# Tuning a nanobody against a DUF1840 protein

A single phenylalanine sits on a strand in the site considered here, which also takes in loop and helix residues. The target is a DUF1840 domain-containing protein from Pseudomonadota, and the binder is a 122-residue nanobody.

Target sequence: MLVTFKCKACGNVLMFGDVARQMLSMMGHCENIPGALEAEEVPDALANLKAAAQKIHQDEQAMKNQGDNQQPETEVDDVGSLDYEPVVSLHTRATPLIEMLEIAARENCYVMWQEG

Starting nanobody: QVQLVETGGGLVQPGGSLRLSCTASGFTISKYNMYWVRQAPGKGLEWLSGIGGKGGRTSYARSVKGRFTISRDNAKNTLYLQMNSLQPDDTAVYFCVKEEVDEGRDYFRMYWGQGTQVTVSS

Structure prediction before any mutation:
Amino acid sequence: MLVTFKCKACGNVLMFGDVARQMLSMMGHCENIPGALEAEEVPDALANLKAAAQKIHQDEQAMKNQGDNQQPETEVDDVGSLDYEPVVSLHTRATPLIEMLEIAARENCYVMWQEG
Amino acid sequence: QVQLVETGGGLVQPGGSLRLSCTASGFTISKYNMYWVRQAPGKGLEWLSGIGGKGGRTSYARSVKGRFTISRDNAKNTLYLQMNSLQPDDTAVYFCVKEEVDEGRDYFRMYWGQGTQVTVSS
Repeated sequence: MLVTFKCKACGNVLMFGDVARQMLSMMGHCENIPGALEAEEVPDALANLKAAAQKIHQDEQAMKNQGDNQQPETEVDDVGSLDYEPVVSLHTRATPLIEMLEIAARENCYVMWQEG
Repeated sequence: QVQLVETGGGLVQPGGSLRLSCTASGFTISKYNMYWVRQAPGKGLEWLSGIGGKGGRTSYARSVKGRFTISRDNAKNTLYLQMNSLQPDDTAVYFCVKEEVDEGRDYFRMYWGQGTQVTVSS
């Protein structure tokens, strides 16, 4: 499933549905699709997403320093799934949505998302 | 400059076949995940298939599994979608998509072609 995030102030951001649900959780929002953030909700969602993405990044760095590798970071292939989901760090996948939320907060715009 | 150009669309009768091509320039397709996505009239975007950059592993949406085949020709830097047993609800604009990731730069983007129209009608 593809999910589209939309904001009037910038271009759309597309994600696979499982990644999109993880982003919504990291923002502190329910994982329902479709959904929206009112303009007033955007700054808190942005702060939550940034903090969660940074924590994930730090946890992954700690795992590498201990010599554990729970997920291949450079694995970009997916097999056996209906939705293609390459293994890419969640902090990296969050970047386009973080940029959208930064613009939306600055422009005082709502953000919405929907399937497709 | 990353560019993706889809070709091979057209009008086909139900049960027919088409092969779509996506010629890439500005990057090497075998290093990146590549996808096919479609948009039917008045509908949202639907992911169809992907092929992995490293191992070339493939994945398919249930709606097209067994009918569509993704492949690539690295020497021609070209991605393909072989579409068999086409039905009227396969009518859509078909897009080639490149996923770009640079973990060291916190960089993630998707690049899209202009799309090619496929129409399945008797």

Every structure and binding outcome here is a computed prediction, not a measurement. Numbering runs sequentially along each chain rather than by an antibody scheme, and residues are the binder's unless assigned to the target. Each mutant is built on and compared with the running best, initially the starting nanobody.

## 1. Asp106→Lys

Q: Asp106 lies in CDR3, its contacts unknown because the starting nanobody has no reliable pose. Is Asp106→Lys worth making?

A: Probably not; binding is predicted to fall. The charge reversal leaves the pose uncertain, so no contact explains the loss.

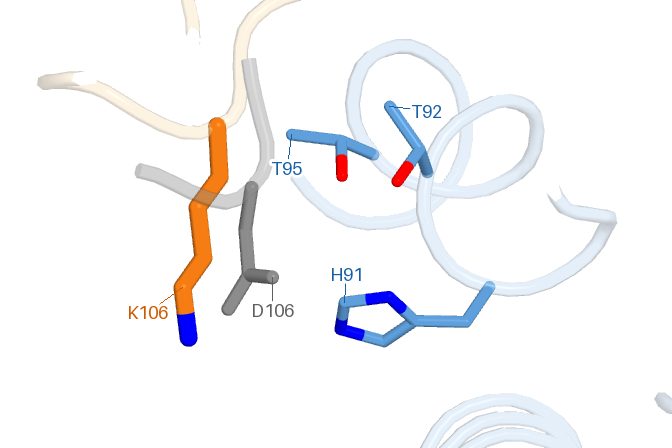
Asp106→Lys, with the old side chain gray, the new one orange, and target His91, Thr92 and Thr95 blue. In every panel, a dashed line is a polar contact in that particular model; the text follows the consensus of the predictions, so the two can differ.

## 2. Glu99→Ile

Q: Glu99 in CDR3 likewise has no established partner. Should Glu99→Ile be prioritized?

A: No; predicted binding drops. A branched hydrocarbon replaces an acid, but without a dependable pose the cause stays open.

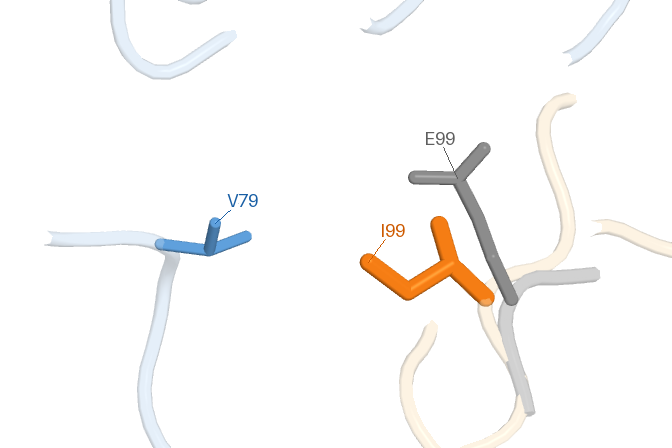
Glu99→Ile with target Val79, the old binder overlaid on the new pose.

## 3. Gly52→Tyr/Val101→Phe/Tyr107→Ser

Q: Is Gly52→Tyr/Val101→Phe/Tyr107→Ser, at CDR2 and CDR3 positions with unknown contacts, an upgrade or a downgrade?

A: A predicted downgrade. Two rings arrive and one leaves, the placement stays unsettled, and no single replacement can be blamed.

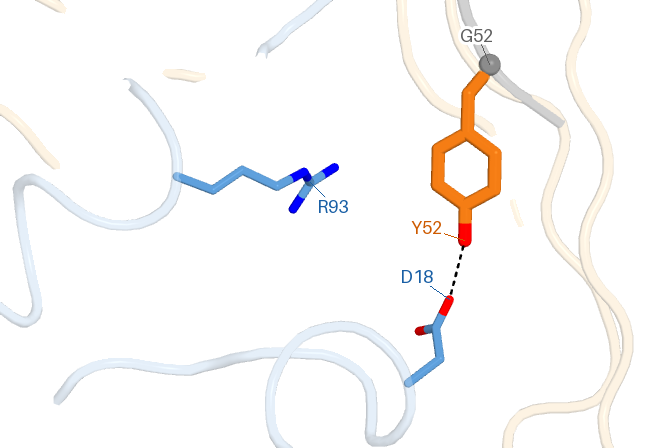
Gly52→Tyr with target Asp18 and Arg93, the old binder overlaid on the new pose.

## 4. Tyr107→Asn

Q: Tyr107 in CDR3 has no known partner. In what direction, if any, does Tyr107→Asn move binding?

A: Downward, by prediction. The smaller amide brings no trustworthy pose to interpret, and the starting nanobody remains the running best.

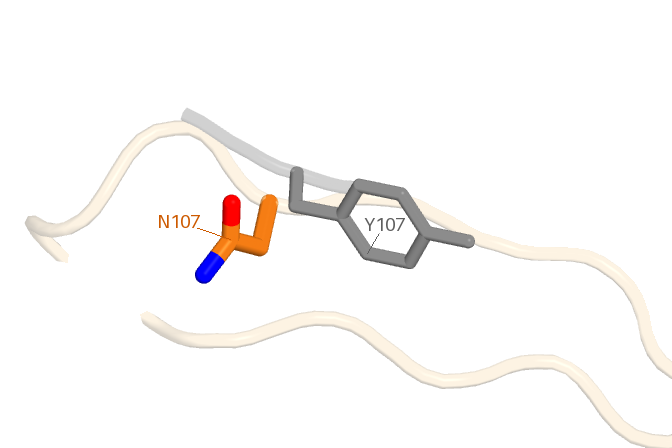
Tyr107→Asn, with no target residue near enough to draw.

## 5. Lys54→Arg/Gly55→Arg/Phe108→Tyr

Q: Lys54 and Gly55 in CDR2 and Phe108 in CDR3 have no defined contacts. Is Lys54→Arg/Gly55→Arg/Phe108→Tyr worth making?

A: Probably, yes. A gain is predicted, and this mutant becomes the running best. A credible pose emerges: Arg54 forms a salt bridge with target Glu85, and Arg55 grazes target Asp83. Tyr108 rests against target Val88, Thr92 and Arg93, hydrogen-bonding to that arginine. Positive charge plausibly suits the acidic loop, and the added hydroxyl may orient the ring, but their contributions are not separated.

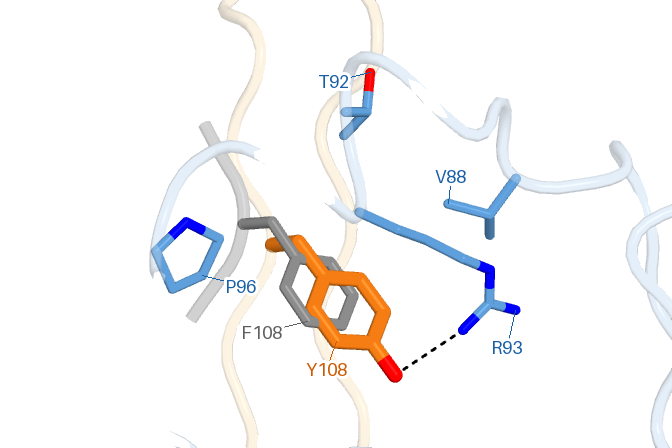
Phe108→Tyr with target Val88, Thr92, Arg93 and Pro96.

## 6. Ile51→Val

Q: Ile51 in CDR2 only brushes target Leu82. Does Ile51→Val deserve priority?

A: Not particularly; predicted binding is about the same, and Ile51 stays. Valine keeps the glancing contact, suggesting the extra carbon contributes little.

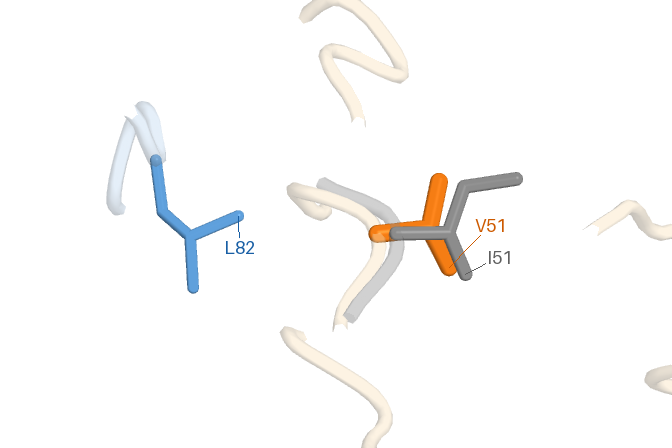
Ile51→Val with target Leu82.

## 7. Tyr35→Val/Gly52→Glu/Met110→Gly

Q: Tyr35 in CDR1 lies against target Phe16 and Leu82 and hydrogen-bonds to target Tyr84. Gly52 skims target Asp83, while Met110 in CDR3 meets target Phe16. Is Tyr35→Val/Gly52→Glu/Met110→Gly an upgrade or a downgrade?

A: A large predicted downgrade, with no reliable pose left. Shrinking two side chains may uncover target Phe16, and Glu52 may repel target Asp83, though neither effect is isolated.

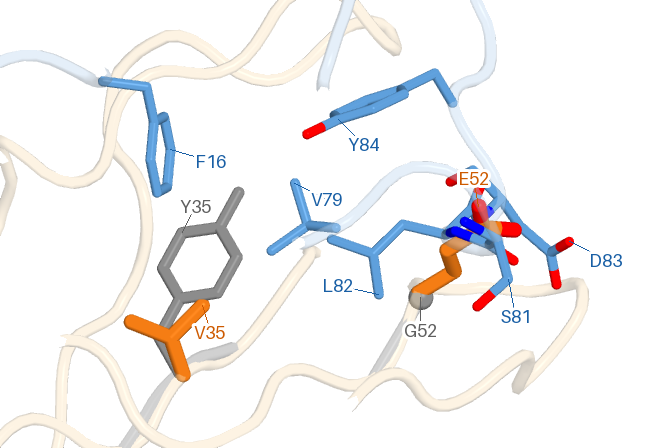
Tyr35→Val/Gly52→Glu overlaid on the earlier pose, with target Phe16, Leu82, Asp83 and Tyr84.

## 8. Tyr35→Phe

Q: Tyr35 offers both ring packing and a hydrogen bond to target Tyr84. Which way, if any, does Tyr35→Phe move binding?

A: Predicted binding stays roughly put, as does the running best. Phe35 still contacts target Phe16 and Leu82, while the hydrogen bond disappears, along with Trp47's contact with target Val79. The ring seems to matter more than its hydroxyl.

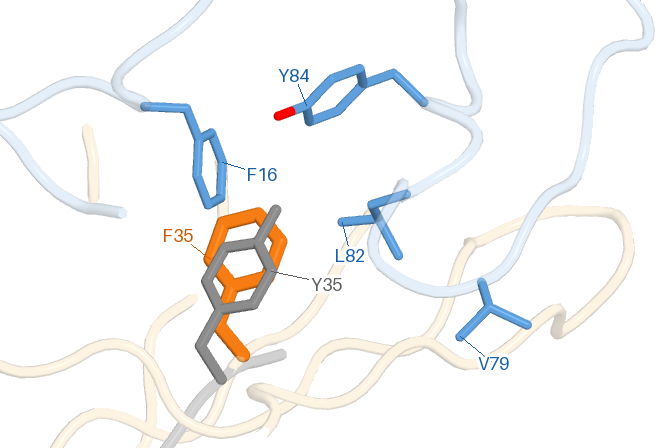
Tyr35→Phe with target Phe16, Val79, Leu82 and Tyr84.

## 9. Arg55→Gly/Arg109→Thr/Met110→Leu

Q: Arg55 grazes target Asp83, Arg109 in CDR3 has no consistent partner, and Met110 leans on target Phe16. Is Arg55→Gly/Arg109→Thr/Met110→Leu worth making?

A: Probably not; binding is predicted to fall sharply, and the pose becomes uncertain. Losing two positive charges might weaken attraction to the target's acidic loop, but any of the replacements could contribute.

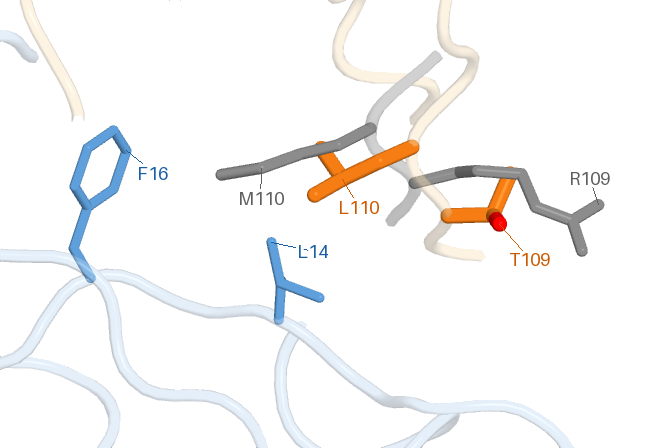
Arg109→Thr/Met110→Leu with target Leu14 and Phe16.

## 10. Tyr108→Asn

Q: Tyr108 nestles against target Val88, Thr92 and Arg93, with a hydrogen bond to the last. Should Tyr108→Asn be prioritized?

A: No; predicted binding drops steeply. This replacement alone unsettles the pose. Asparagine can hydrogen-bond, but probably lacks the reach and broad face needed against the target helix.

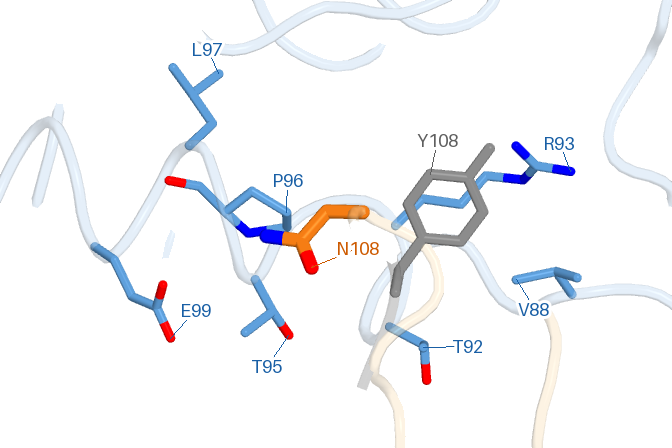
Tyr108→Asn overlaid on the earlier pose, with target Val88, Thr92, Arg93 and Pro96.

## 11. Arg54→Asn

Q: Arg54 forms a salt bridge with target Glu85. Is Arg54→Asn an upgrade or a downgrade?

A: Neither; a sideways move is predicted, and Arg54 is retained. Asn54 makes no lasting contact, Tyr35 gains packing against target Tyr84, and Met110 leaves target Phe16. This salt bridge appears dispensable.

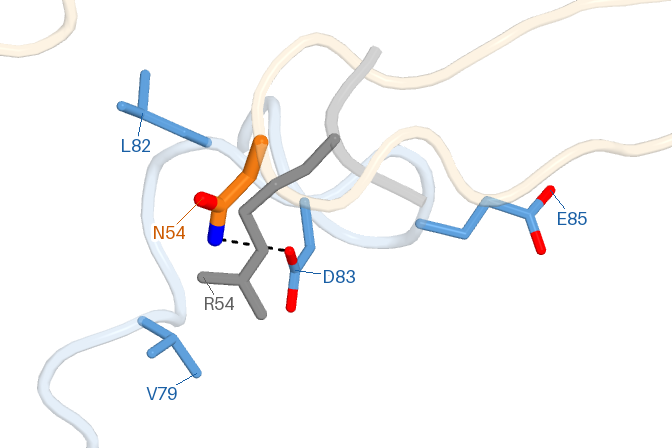
Arg54→Asn with target Val79, Leu82, Asp83 and Glu85.

## 12. Gly50→Leu/Arg54→Ser/Glu99→Gln

Q: Gly50 in CDR2 brushes target Leu82, Arg54 pairs with target Glu85, and Glu99 lightly contacts target Phe16, Tyr84 and Arg93. Where, if anywhere, does Gly50→Leu/Arg54→Ser/Glu99→Gln move binding?

A: Far downward in the prediction, leaving no dependable pose. Since position 54 tolerates asparagine, suspicion falls more on crowding by Leu50 or the lost negative charge near target Arg93.

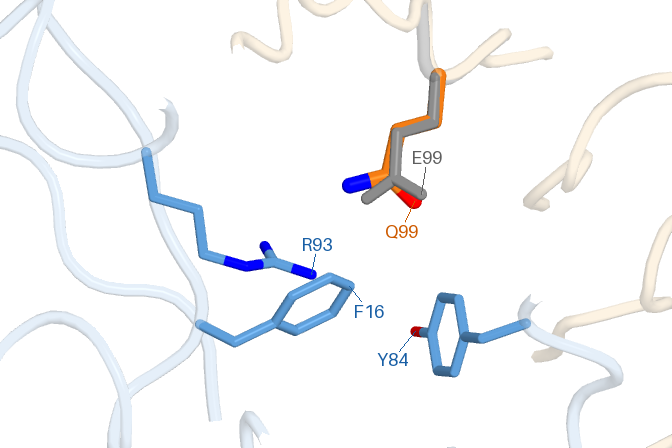
Glu99→Gln overlaid on the earlier pose, with target Phe16, Tyr84 and Arg93.

## 13. Tyr35→Trp

Q: Tyr35 contacts target Phe16 and Leu82 and hydrogen-bonds to target Tyr84. Is Tyr35→Trp worth making?

A: Probably, yes. Predicted binding rises, making this the running best. Of those partners, Trp35 keeps only target Phe16, while Met110 shifts from that residue to target Leu14. The larger ring may cover the phenylalanine better than tyrosine or phenylalanine does.

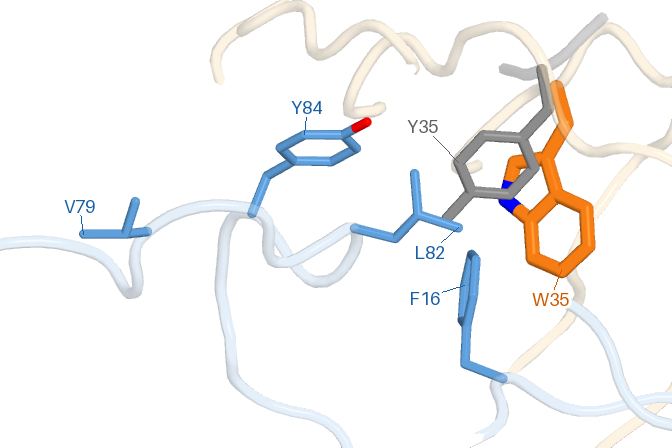
Tyr35→Trp with target Phe16, Val79, Leu82 and Tyr84.

## 14. Lys31→Asp

Q: Lys31 in CDR1 has no persistent target contact. Does Lys31→Asp deserve priority?

A: Not particularly; little change in binding is expected, and Lys31 stays. Asp31 also lacks a partner, which may explain the tolerance. Elsewhere, Asp106 gains contact with target His91.

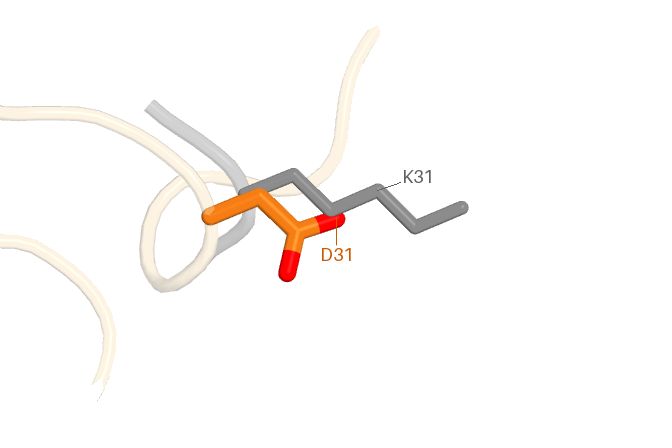
Lys31→Asp, with no target residue near enough to draw.

## 15. Gly52→Trp/Glu103→Thr/Tyr108→Asn

Q: Gly52 now has no regular partner, and Glu103 in CDR3 hydrogen-bonds to target Ser89 and Thr92. Tyr108 lies against target Val88, Thr92 and Pro96 and hydrogen-bonds to target Arg93. Is Gly52→Trp/Glu103→Thr/Tyr108→Asn an upgrade or a downgrade?

A: A severe predicted downgrade, without a settled pose. Tyr108→Asn, already damaging alone, could account for it, so the other replacements cannot be judged.

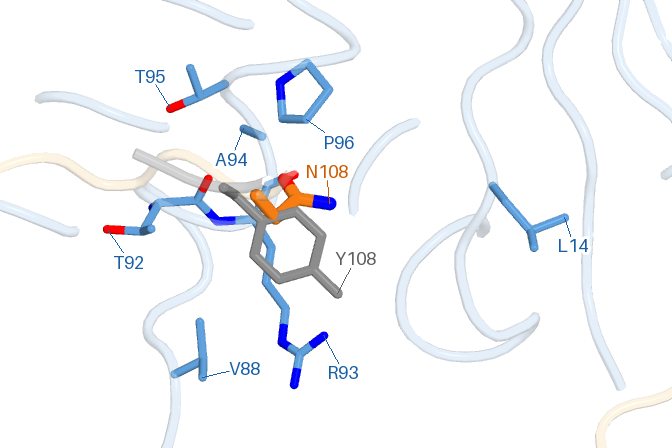
Tyr108→Asn overlaid on the earlier pose, with target Val88, Thr92, Arg93 and Pro96.

## 16. Met110→Leu

Q: Met110 now rests on target Leu14. In what direction, if any, does Met110→Leu move binding?

A: Upward, by prediction, and this mutant becomes the running best. Leu110 keeps the same partner, perhaps fitting it better with a less flexible side chain. The loss in mutant 9 may therefore reflect its other replacements, or leucine may help only alongside Trp35.

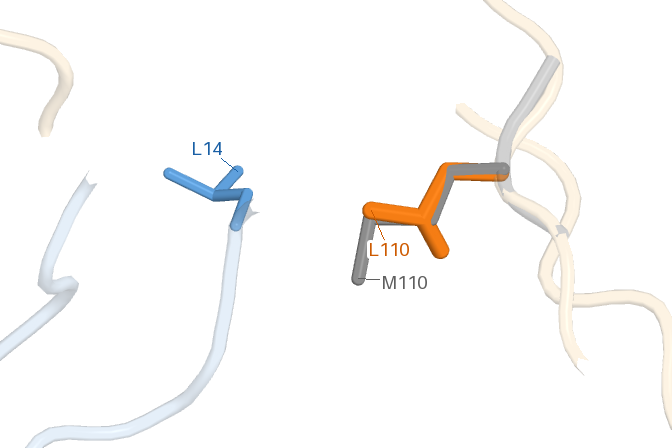
Met110→Leu with target Leu14.

## 17. Tyr107→Arg

Q: Tyr107 just reaches target Thr92. Is Tyr107→Arg worth making?

A: Not for binding; little change is expected, and Tyr107 stays. Arg107 makes similarly faint contact, suggesting a peripheral position in this pose. Elsewhere, Arg62 gains contact with target Val79.

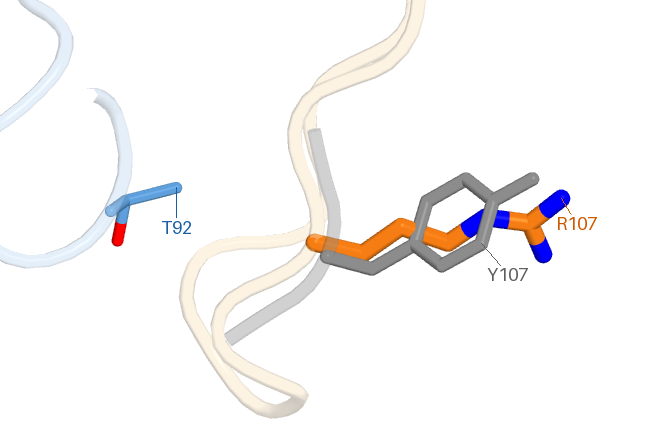
Tyr107→Arg with target Thr92.

## What the target wants

The best design overall is mutant 16, carrying Tyr35→Trp/Lys54→Arg/Gly55→Arg/Phe108→Tyr/Met110→Leu. Its predicted binding is far better than the starting nanobody's, with moderate confidence in the modelled interface.

Final sequence: QVQLVETGGGLVQPGGSLRLSCTASGFTISKYNMWWVRQAPGKGLEWLSGIGGRRGRTSYARSVKGRFTISRDNAKNTLYLQMNSLQPDDTAVYFCVKEEVDEGRDYYRLYWGQGTQVTVSS

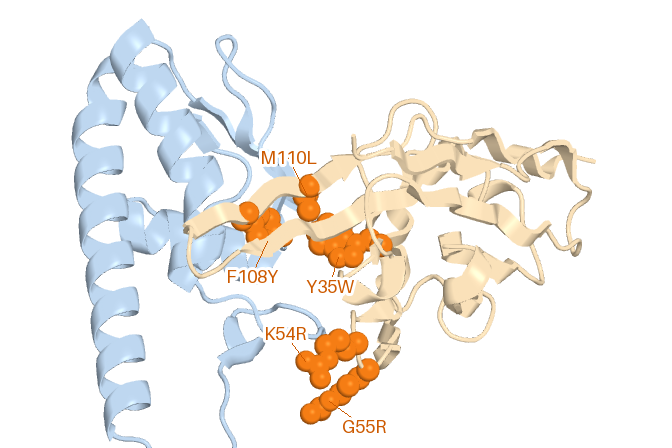
The final complex, with the target pale blue, the binder pale orange and side chains that differ from the start as orange spheres.

The predictions favor hydrophobic cover for the target's strands: a large aromatic at position 35 against target Phe16 and, with it, leucine at 110 against target Leu14. Framework residues Val37, Leu45, Trp47 and Trp112 extend this patch, though none is varied here. At the target's helix, they favor tyrosine at 108 against target Thr92, Arg93 and Pro96.

Polar partners complete the modelled interface. Arg55 and Arg57 pair with target Glu85 and Asp83 respectively, Glu99 pairs with target Arg93, and Glu103 hydrogen-bonds to target Ser89 and Thr92. Their individual worth is less certain.

The predictions argue against asparagine at 108, and more tentatively against shrinking 35 and 110 or adding bulk at 50 and 52, changes seen only in combinations.